# Substitutions in a minibinder against an Immunity protein 30 domain-containing protein

Target, Immunity protein 30 domain-containing protein: MNQNNLLATLQENRLMQTEEQVTNFENALAEIAENPDENNLSAYHLILDDQCQQPEVMFSLIHFLESFDIEKQITAFIHVVPQLMITAPEWTRIIHNRILNDVSACGVYYQGLELIKRKNPHHFIYDLLEESVINQINYHIEGPRGILVGESPSLKRLQVNEVKK

Starting binder: MTERERALEYKDRFKGIILEFLEYKYESKNLTIEEYRKIVRAFLEIYKDRLPSIDLDDLVEEIIEYFQKRMS

Predicted starting complex, target first:
């Protein structure tokens, strides 16, 4: 009862268009944090929304998610990425990059990706990794006319391959 | 843990992610070895600040050699 009402409060107030919505969100999150429920990790992630008007407040939800057992938080994240990419693609990129920059999280992420590759041959996580690599390759185009532009037709395909589908 | 030990642990974890990434996205695309090197180097460049004291060119070749063995 109490957890379901608090989740509903987060969901109803997550756009933070008014001071009341900010206050309601912050109070609900603080109360959830007093008795966190690992079974709700997927639901907590799905509160993220790119249309939130107060991203600094929404970042408190990121810190809350990171307070859970690292295997459980990352497993939940991997599971809900497809839904998150609909409503919160930028928050998803933020979490993705935070995982890759933390040595312990990175190892758990690798283990989680291994588990899903046979069941889901095209997972959004690999699209996120490819996006980062393609952006890095394109960044080098502005430097010395390096190995990326004049060196390989196949890498030109990677540079031009904006996966819009 | 020392900075060197942390960097080595981070290297091992990134090597695993890069190998899975190459297999998942590019194994069937018949890329040349040079194309694989450029992809691996680009990946490592994104996170090079987490790999202090590690020669990226050496790590690229290590990953490519391991990937080639898996493909054969």
């Amino acid at each position: 009862m109490n957890q379901n009402n608090l989740l509903a409060t987060l969901q109803e107030n997550r756009l933070m268009q008014t001071e009341e919505q900010v206050t309601n969100f912050e109070n609900a999150l603080a109360e959830i944090a007093e008795n966190p429920d690992e079974n709700n990790l997927s639901a907590y992630h799905l509160i993220l929304d790119d249309q939130c008007q107060q991203p600094e407040v929404m970042f408190s939800l990121i810190h809350f998610l990171e307070s859970f057992d690292i295997e459980k938080q990352i497993t939940a994240f991997i599971h809900v990425v497809p839904q998150l990419m609909i409503t919160a693609p930028e928050w998803t990129r933020i979490i993705h990059n935070r995982i890759l920059n933390d040595v312990s999280a990175c190892g758990v992420y690798y283990q989680g990706l291994e588990l899903i590759k046979r069941k889901n041959p095209h997972h959004f996580i690999y699209d996120l990794l490819e996006e980062s690599v393609i952006n890095q390759i394109n960044y080098h185009i502005e430097g010395p006319r390096g190995i990326l532009v004049g060196e390989s037709p196949s890498l030109k395909r990677l540079q031009v391959n904006e996966v819009k589908k | 843990m020392t900075e060197r030990e942390r960097a080595l642990e981070y290297k091992d974890r990134f090597k695993g992610i890069i190998l899975e990434f190459l297999e998942y996205k590019y194994e069937s695309k018949n890329l040349t070895i040079e194309e694989y090197r450029k992809i691996v180097r680009a990946f490592l460049e994104i996170y090079k600040d987490r790999l202090p004291s590690i020669d990226l060119d050496d790590l690229v070749e290590e990953i490519i050699e391991y990937f080639q063995k898996r493909m054969s």

All structures and binding effects here are computed predictions, not measurements.

## Round 1: R13A

R13, on the binder's first helix, rests against target G107. Is predicted binding lower or higher after R13A?

Result: Much higher. A13 sits against target C106, and binder Y10 gains hydrogen bonds to the target backbone at N101 and D102. A small nonpolar side chain probably fits this close approach of the two helices better than a long charged one. This variant becomes the template, the best design so far, on which further substitutions are made.

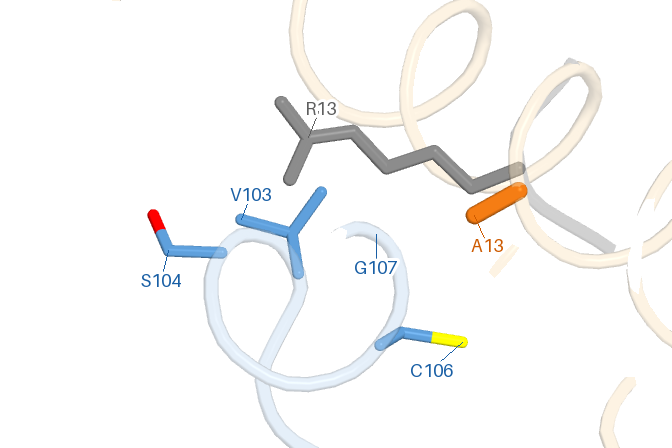
R13A, with the old side chain in gray, the new one in orange, and target V103, S104, C106 and G107 in blue. Each close-up shows one of several predicted models, with close polar atoms joined by dashes; a bond that most other predictions lack is treated as absent in the text.

## Round 2: S28R

Binder S28, late in the first helix, has no steady contact with the target. Is S28R tolerated without loss of predicted affinity?

Result: Yes, and predicted affinity even improves. R28 hydrogen-bonds to target H122 and to the backbone of target P121. Arginine's length likely lets it reach polar partners that serine cannot. S28R joins the template.

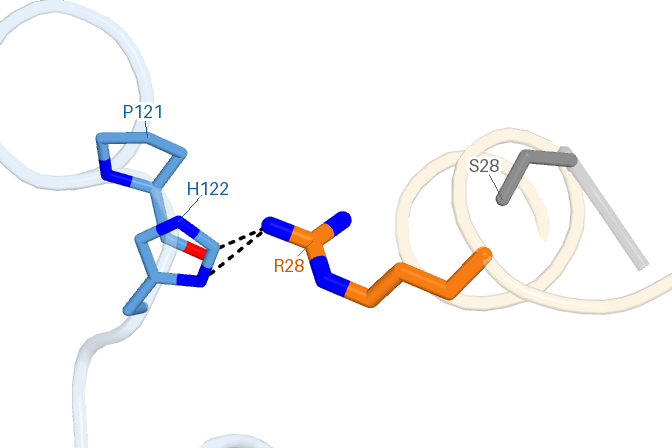
S28R beside target P121 and H122, with the old binder laid onto the new pose.

## Round 3: I39S

I39, on the binder's second helix, lies against target V133. Can you say whether I39S raises binding?

Result: It doesn't; predicted binding is flat. S39 only grazes V133, while binder F21 picks up contact with that valine. The phenylalanine may make up for the lost nonpolar contact, or I39 may simply contribute little. The template keeps I39.

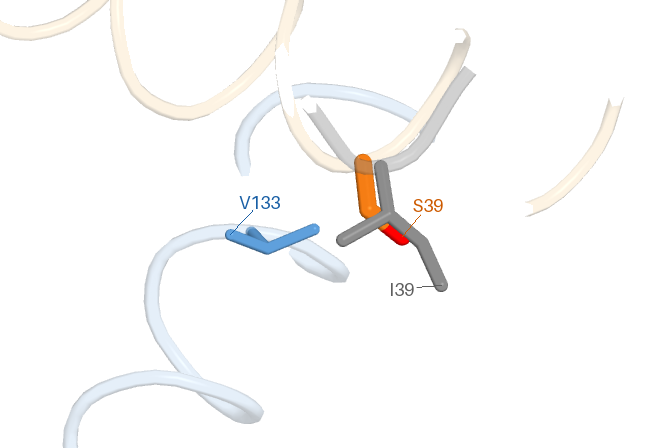
I39S beside target V133.

## Round 4: A13E, F14V and A42M

On the binder's first helix, A13 touches target C106, and F14 touches target L100 and C106. On its second, A42 meets target Q136 and I137. Do A13E, F14V and A42M together strengthen or weaken the complex?

Result: They weaken the modelled complex greatly. The binder can no longer be placed reliably, so its new contacts are unknown. Glutamate may crowd a tight spot, valine may leave a gap where the ring was, and methionine may need more room than it has. No one substitution can be singled out, and none is kept.

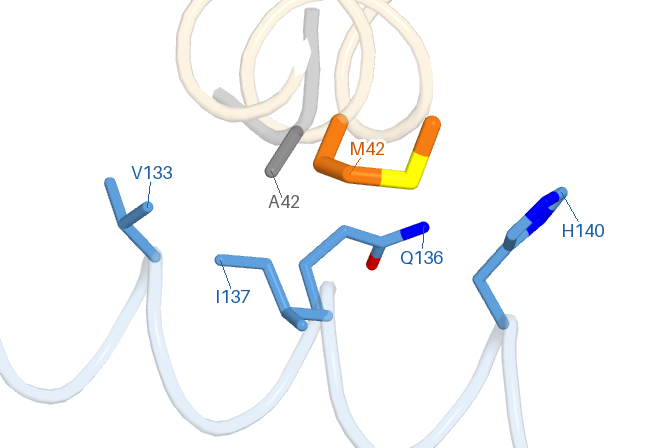
A42M with target V133, Q136, I137 and H140.

## Round 5: Y47S

Binder Y47, on the second helix, hydrogen-bonds to target N97 and leans on target L100 and N101. Is there any binding benefit from Y47S?

Result: None. It is a predicted liability. S47 forms a hydrogen bond to target N101, but the bond to N97 and the ring's packing are gone. Binder Y10 also trades its bonds to the target backbone at N101 and D102 for one at L100. Serine seems to replace only part of what tyrosine supplies, and Y47 stays.

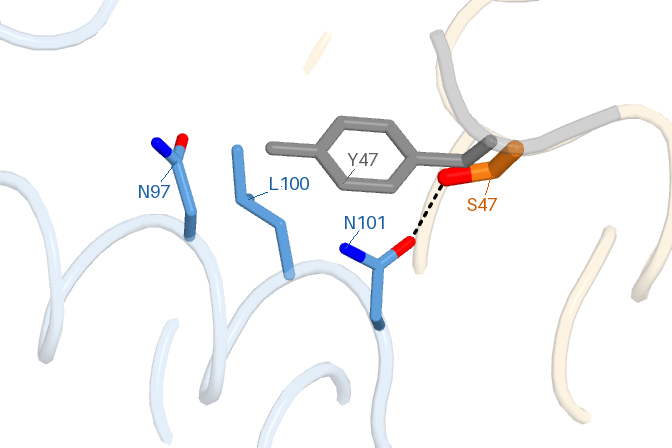
Y47S with target N97, L100 and N101.

## Round 6: Y47F

Y47F keeps the binder ring that meets target L100 and N101, and removes the hydroxyl that bonds to target N97. Up, down or flat: how does it affect binding?

Result: Down, by a large predicted margin. F47 still touches L100 and N101 but makes no hydrogen bond, and binder Y10 shifts as in round 5. Since phenylalanine fares worse than serine, a polar group able to bond with these target asparagines probably matters more than the ring alone. The template retains Y47.

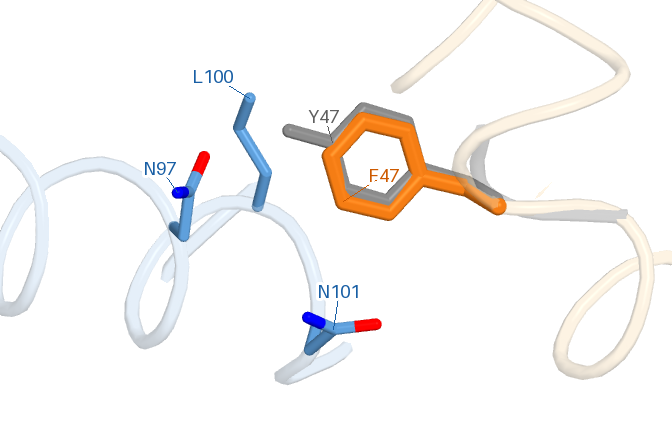
Y47F with target N97, L100 and N101.

## Round 7: E20L, E35D and K38L

Binder E20, on the first helix, touches target Y110 and forms a salt bridge with target K117, but lies near the like charge of target E114. On the binder's second helix, E35 has no steady contact and K38 touches target I137. Is predicted binding lower or higher after E20L, E35D and K38L?

Result: Higher. L20 nestles among target Y110, L113, E114 and Y126. D35 forms a salt bridge with target R157 and touches target L158, while L38 keeps the contact with I137. Leucine at position 20 plausibly relieves charge repulsion and covers a largely nonpolar patch, although this round cannot separate the substitutions. All three enter the template.

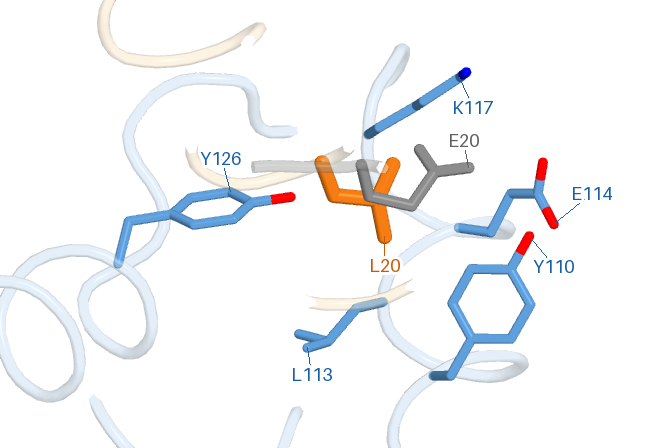
E20L with target Y110, L113, E114, K117 and Y126.

## Round 8: R6M, F21R, Y24L and A42N

Along the binder's first helix, R6 touches target V103; F21 touches target Y126, L129 and E130; and Y24 touches target P121, Y126 and V160. Binder A42 meets target Q136 and I137. Are R6M, F21R, Y24L and A42N tolerated together without loss of affinity?

Result: No, predicted affinity falls sharply. No dependable bound arrangement emerges. Losing both aromatic rings around target Y126, and putting a charge beside target L129, is a plausible cause, but the other substitutions may contribute. The template is unchanged.

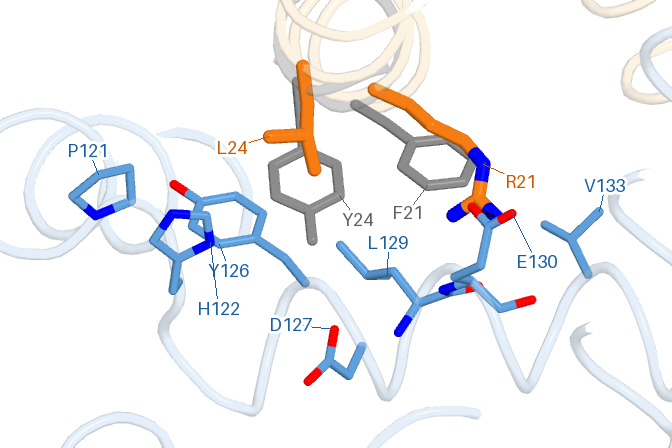
F21R and Y24L with target residues including P121, Y126, L129 and E130.

## Round 9: A13S

Binder A13 sits against target C106, and A13S adds a hydroxyl to its methyl group. Can you say whether this raises binding?

Result: It doesn't; it lowers predicted binding. S13 still touches C106, and binder Y10 again moves its hydrogen bonding to the backbone of target L100. Small size alone appears insufficient here, perhaps because the hydroxyl gives up water without finding a partner on the target. A13 stays.

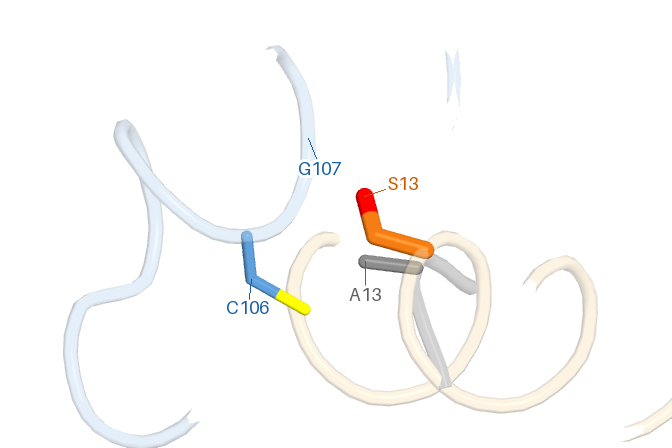
A13S beside target C106 and G107.

## Round 10: E9D, L20G and F21K

On the binder's first helix, E9 just brushes target V103. Binder L20 contacts target Y110, L113, E114 and Y126, and binder F21 contacts target Y126, L129 and E130. Do E9D, L20G and F21K strengthen or weaken the complex?

Result: They weaken the predicted complex severely, leaving the binder's position too uncertain to assign contacts. L20G and F21K probably remove much of a hydrophobic face, and glycine may also loosen the helix. The share of each substitution is unknown, and all three are dropped.

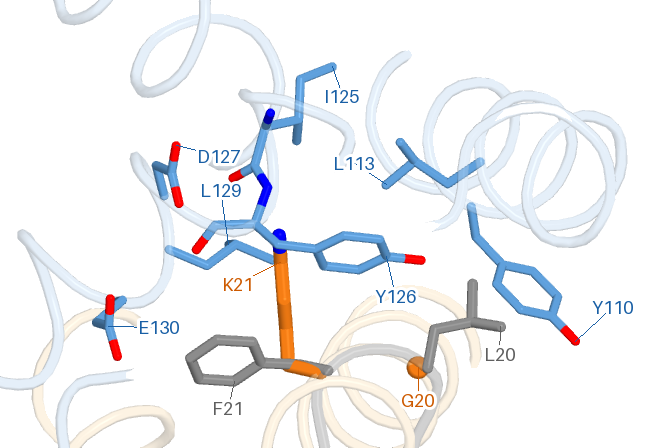
L20G and F21K near target Y110, L113, Y126, L129 and E130, with the variant laid onto the earlier design's pose.

## Round 11: F43L

Binder F43, on the second helix, rests on target V133. Is there any binding benefit from F43L?

Result: No predicted benefit, and no harm. L43 also reaches V133, suggesting that this contact needs no aromatic ring. Binder Y10 makes the same switch as in rounds 5, 6 and 9, so that switch alone is unlikely to explain those losses. The template stays as it is.

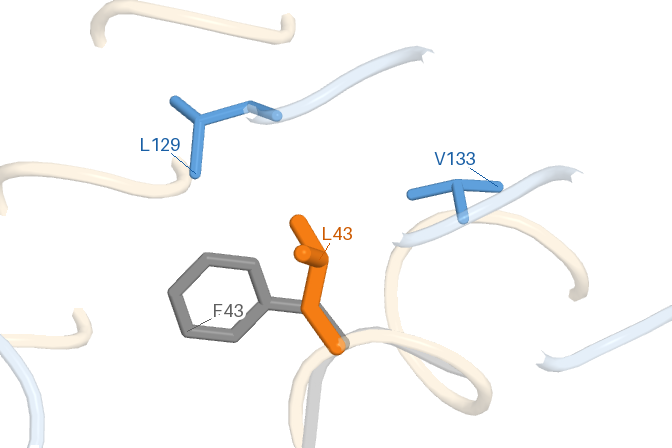
F43L beside target L129 and V133.

## Round 12: L38K, F43L, R50Q and Y66E

On the binder's second helix, L38 touches target I137, F43 touches target V133, and R50 lies against target N101 and hydrogen-bonds to it. Binder Y66, on the third helix, has no steady target contact. Up, down or flat: how do L38K, F43L, R50Q and Y66E affect predicted binding?

Result: Up. Q50 stays against target N101 and now bonds to its backbone. L43 keeps the V133 contact, while K38 and E66 make no lasting contact with the target. The shorter, neutral glutamine may suit N101, but it is not tested alone, and the contacts do not settle the source of the gain. F43L by itself is neutral in round 11. All four pass into the template.

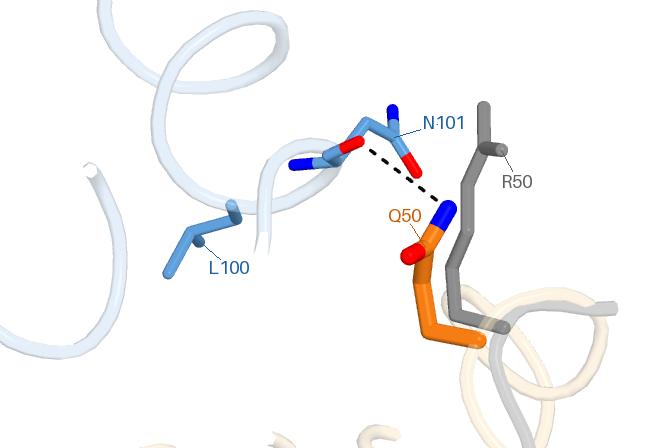
R50Q beside target L100 and N101.

## Round 13: L20N, T32Q and I46N

Binder L20 lies among target Y110, L113, E114, K117 and Y126. Binder T32 is in a loop with no steady target contact, and binder I46, on the second helix, touches target S132 and Q136. Is predicted binding lower or higher after L20N, T32Q and I46N?

Result: Lower. N20 hydrogen-bonds to target E114 and K117 but loses Y110, L113 and Y126. N46 bonds to the backbone of target S132 and still touches Q136, while Q32 finds no steady partner. The new bonds probably fail to repay the lost nonpolar packing, though the loss cannot be assigned to one position. None is carried forward.

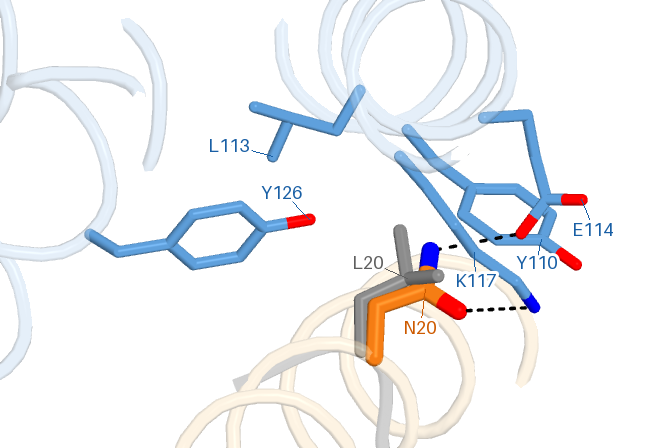
L20N with target Y110, L113, E114, K117 and Y126.

## Round 14: D35E

In the current template, binder D35 on the second helix no longer holds a steady target contact. Is D35E tolerated without loss of affinity?

Result: Yes, with predicted affinity essentially unchanged. E35 makes no lasting contact either, so lengthening the side chain while keeping its charge likely matters little. The template keeps D35.

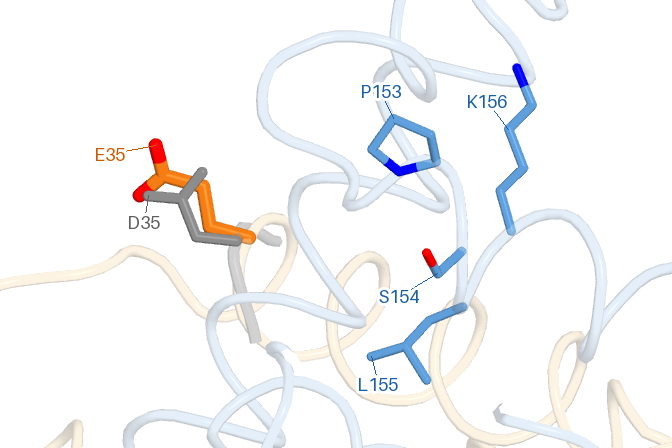
D35E with target P153, S154, L155 and K156.

## Round 15: A13E, Y47L and Q50G

Binder A13 touches target C106. Binder Y47 bonds to target N97 and leans on target L100 and N101, and binder Q50 bonds to the N101 backbone. Do A13E, Y47L and Q50G strengthen or weaken the complex?

Result: They weaken the modelled complex greatly, and the binder shifts on the target. E13 meets target G107, L47 only skims L100 and N101, and G50 loses steady contact. The lost hydrogen bonds and the bulky charge at position 13 both fit earlier rounds as explanations, but their effects cannot be separated. The template is unchanged.

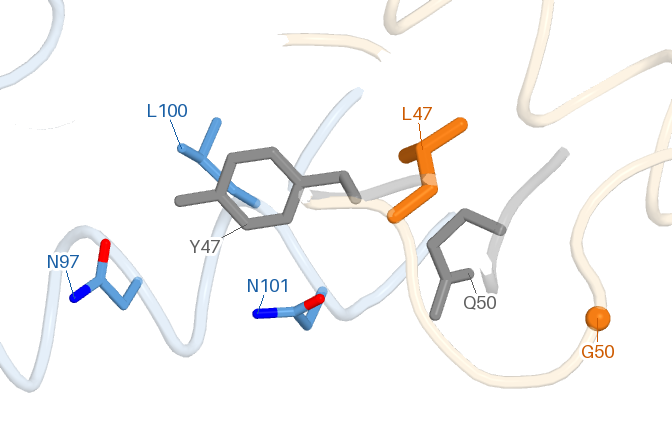
Y47L and Q50G with target N97, L100 and N101.

## Round 16: E45D

Binder E45, on the second helix, makes only glancing contact with target Q136. Does E45D strengthen or weaken the complex?

Result: It is predicted to do neither. D45 is similarly marginal against Q136, and binder A42 gains contact with target I137. Position 45 seems to lie at the rim of the interface, where either acid serves. E45 stays.

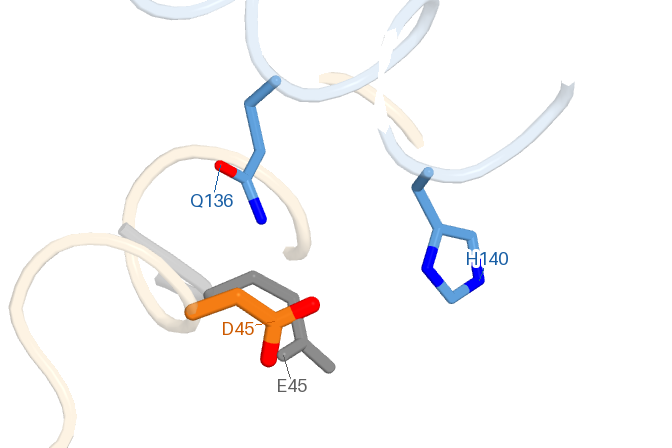
E45D beside target Q136 and H140.

## What the predictions favor for this target

The best design is the template from round 12, which is predicted to bind far better than the start. It carries R13A, E20L, S28R, E35D, F43L, R50Q and Y66E, with position 38 back at lysine.

Final binder: MTERERALEYKDAFKGIILLFLEYKYERKNLTIEDYRKIVRALLEIYKDQLPSIDLDDLVEEIIEEFQKRMS

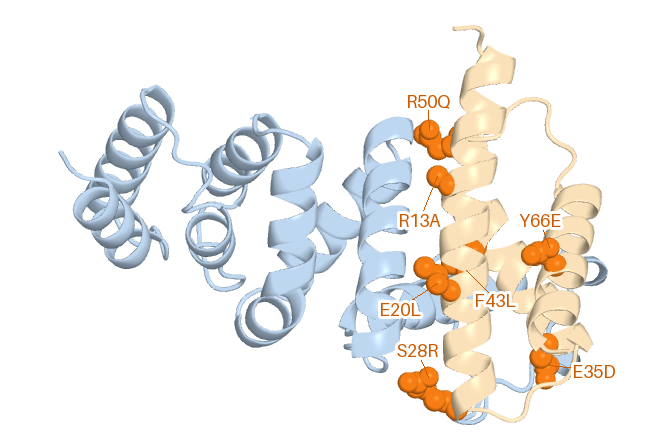
The final complex, with the target in pale blue, the binder in pale orange, and side chains that differ from the start as orange spheres.

On the binder's first helix, the predictions favor a largely nonpolar face. The clearest preference is for alanine at position 13, against target C106. Leucine at 20 appears to suit the patch around target Y110 and L113, and aromatic rings appear to suit position 14, by target L100, and positions 21 and 24, by target Y126. The evidence for these four comes from combined substitutions. Binder Y10, I17 and K25, the last in a salt bridge with target E130, also line the interface but are untested. Arginine is favored over serine at 28, although its contacts do not persist in the final model.

On the second helix, the predictions favor tyrosine at 47, which both bonds to target N97 and covers target L100 and N101. Glutamine at 50 and isoleucine at 46 have less direct support. Binder positions 35, 39, 43 and 45 tolerate the single substitutions tried.

The predictions argue against a bulky or polar residue at 13 and against losing the tyrosine hydroxyl at 47. They also disfavor variants that strip the large nonpolar side chains from positions 20 and 21, even when new hydrogen bonds form in exchange.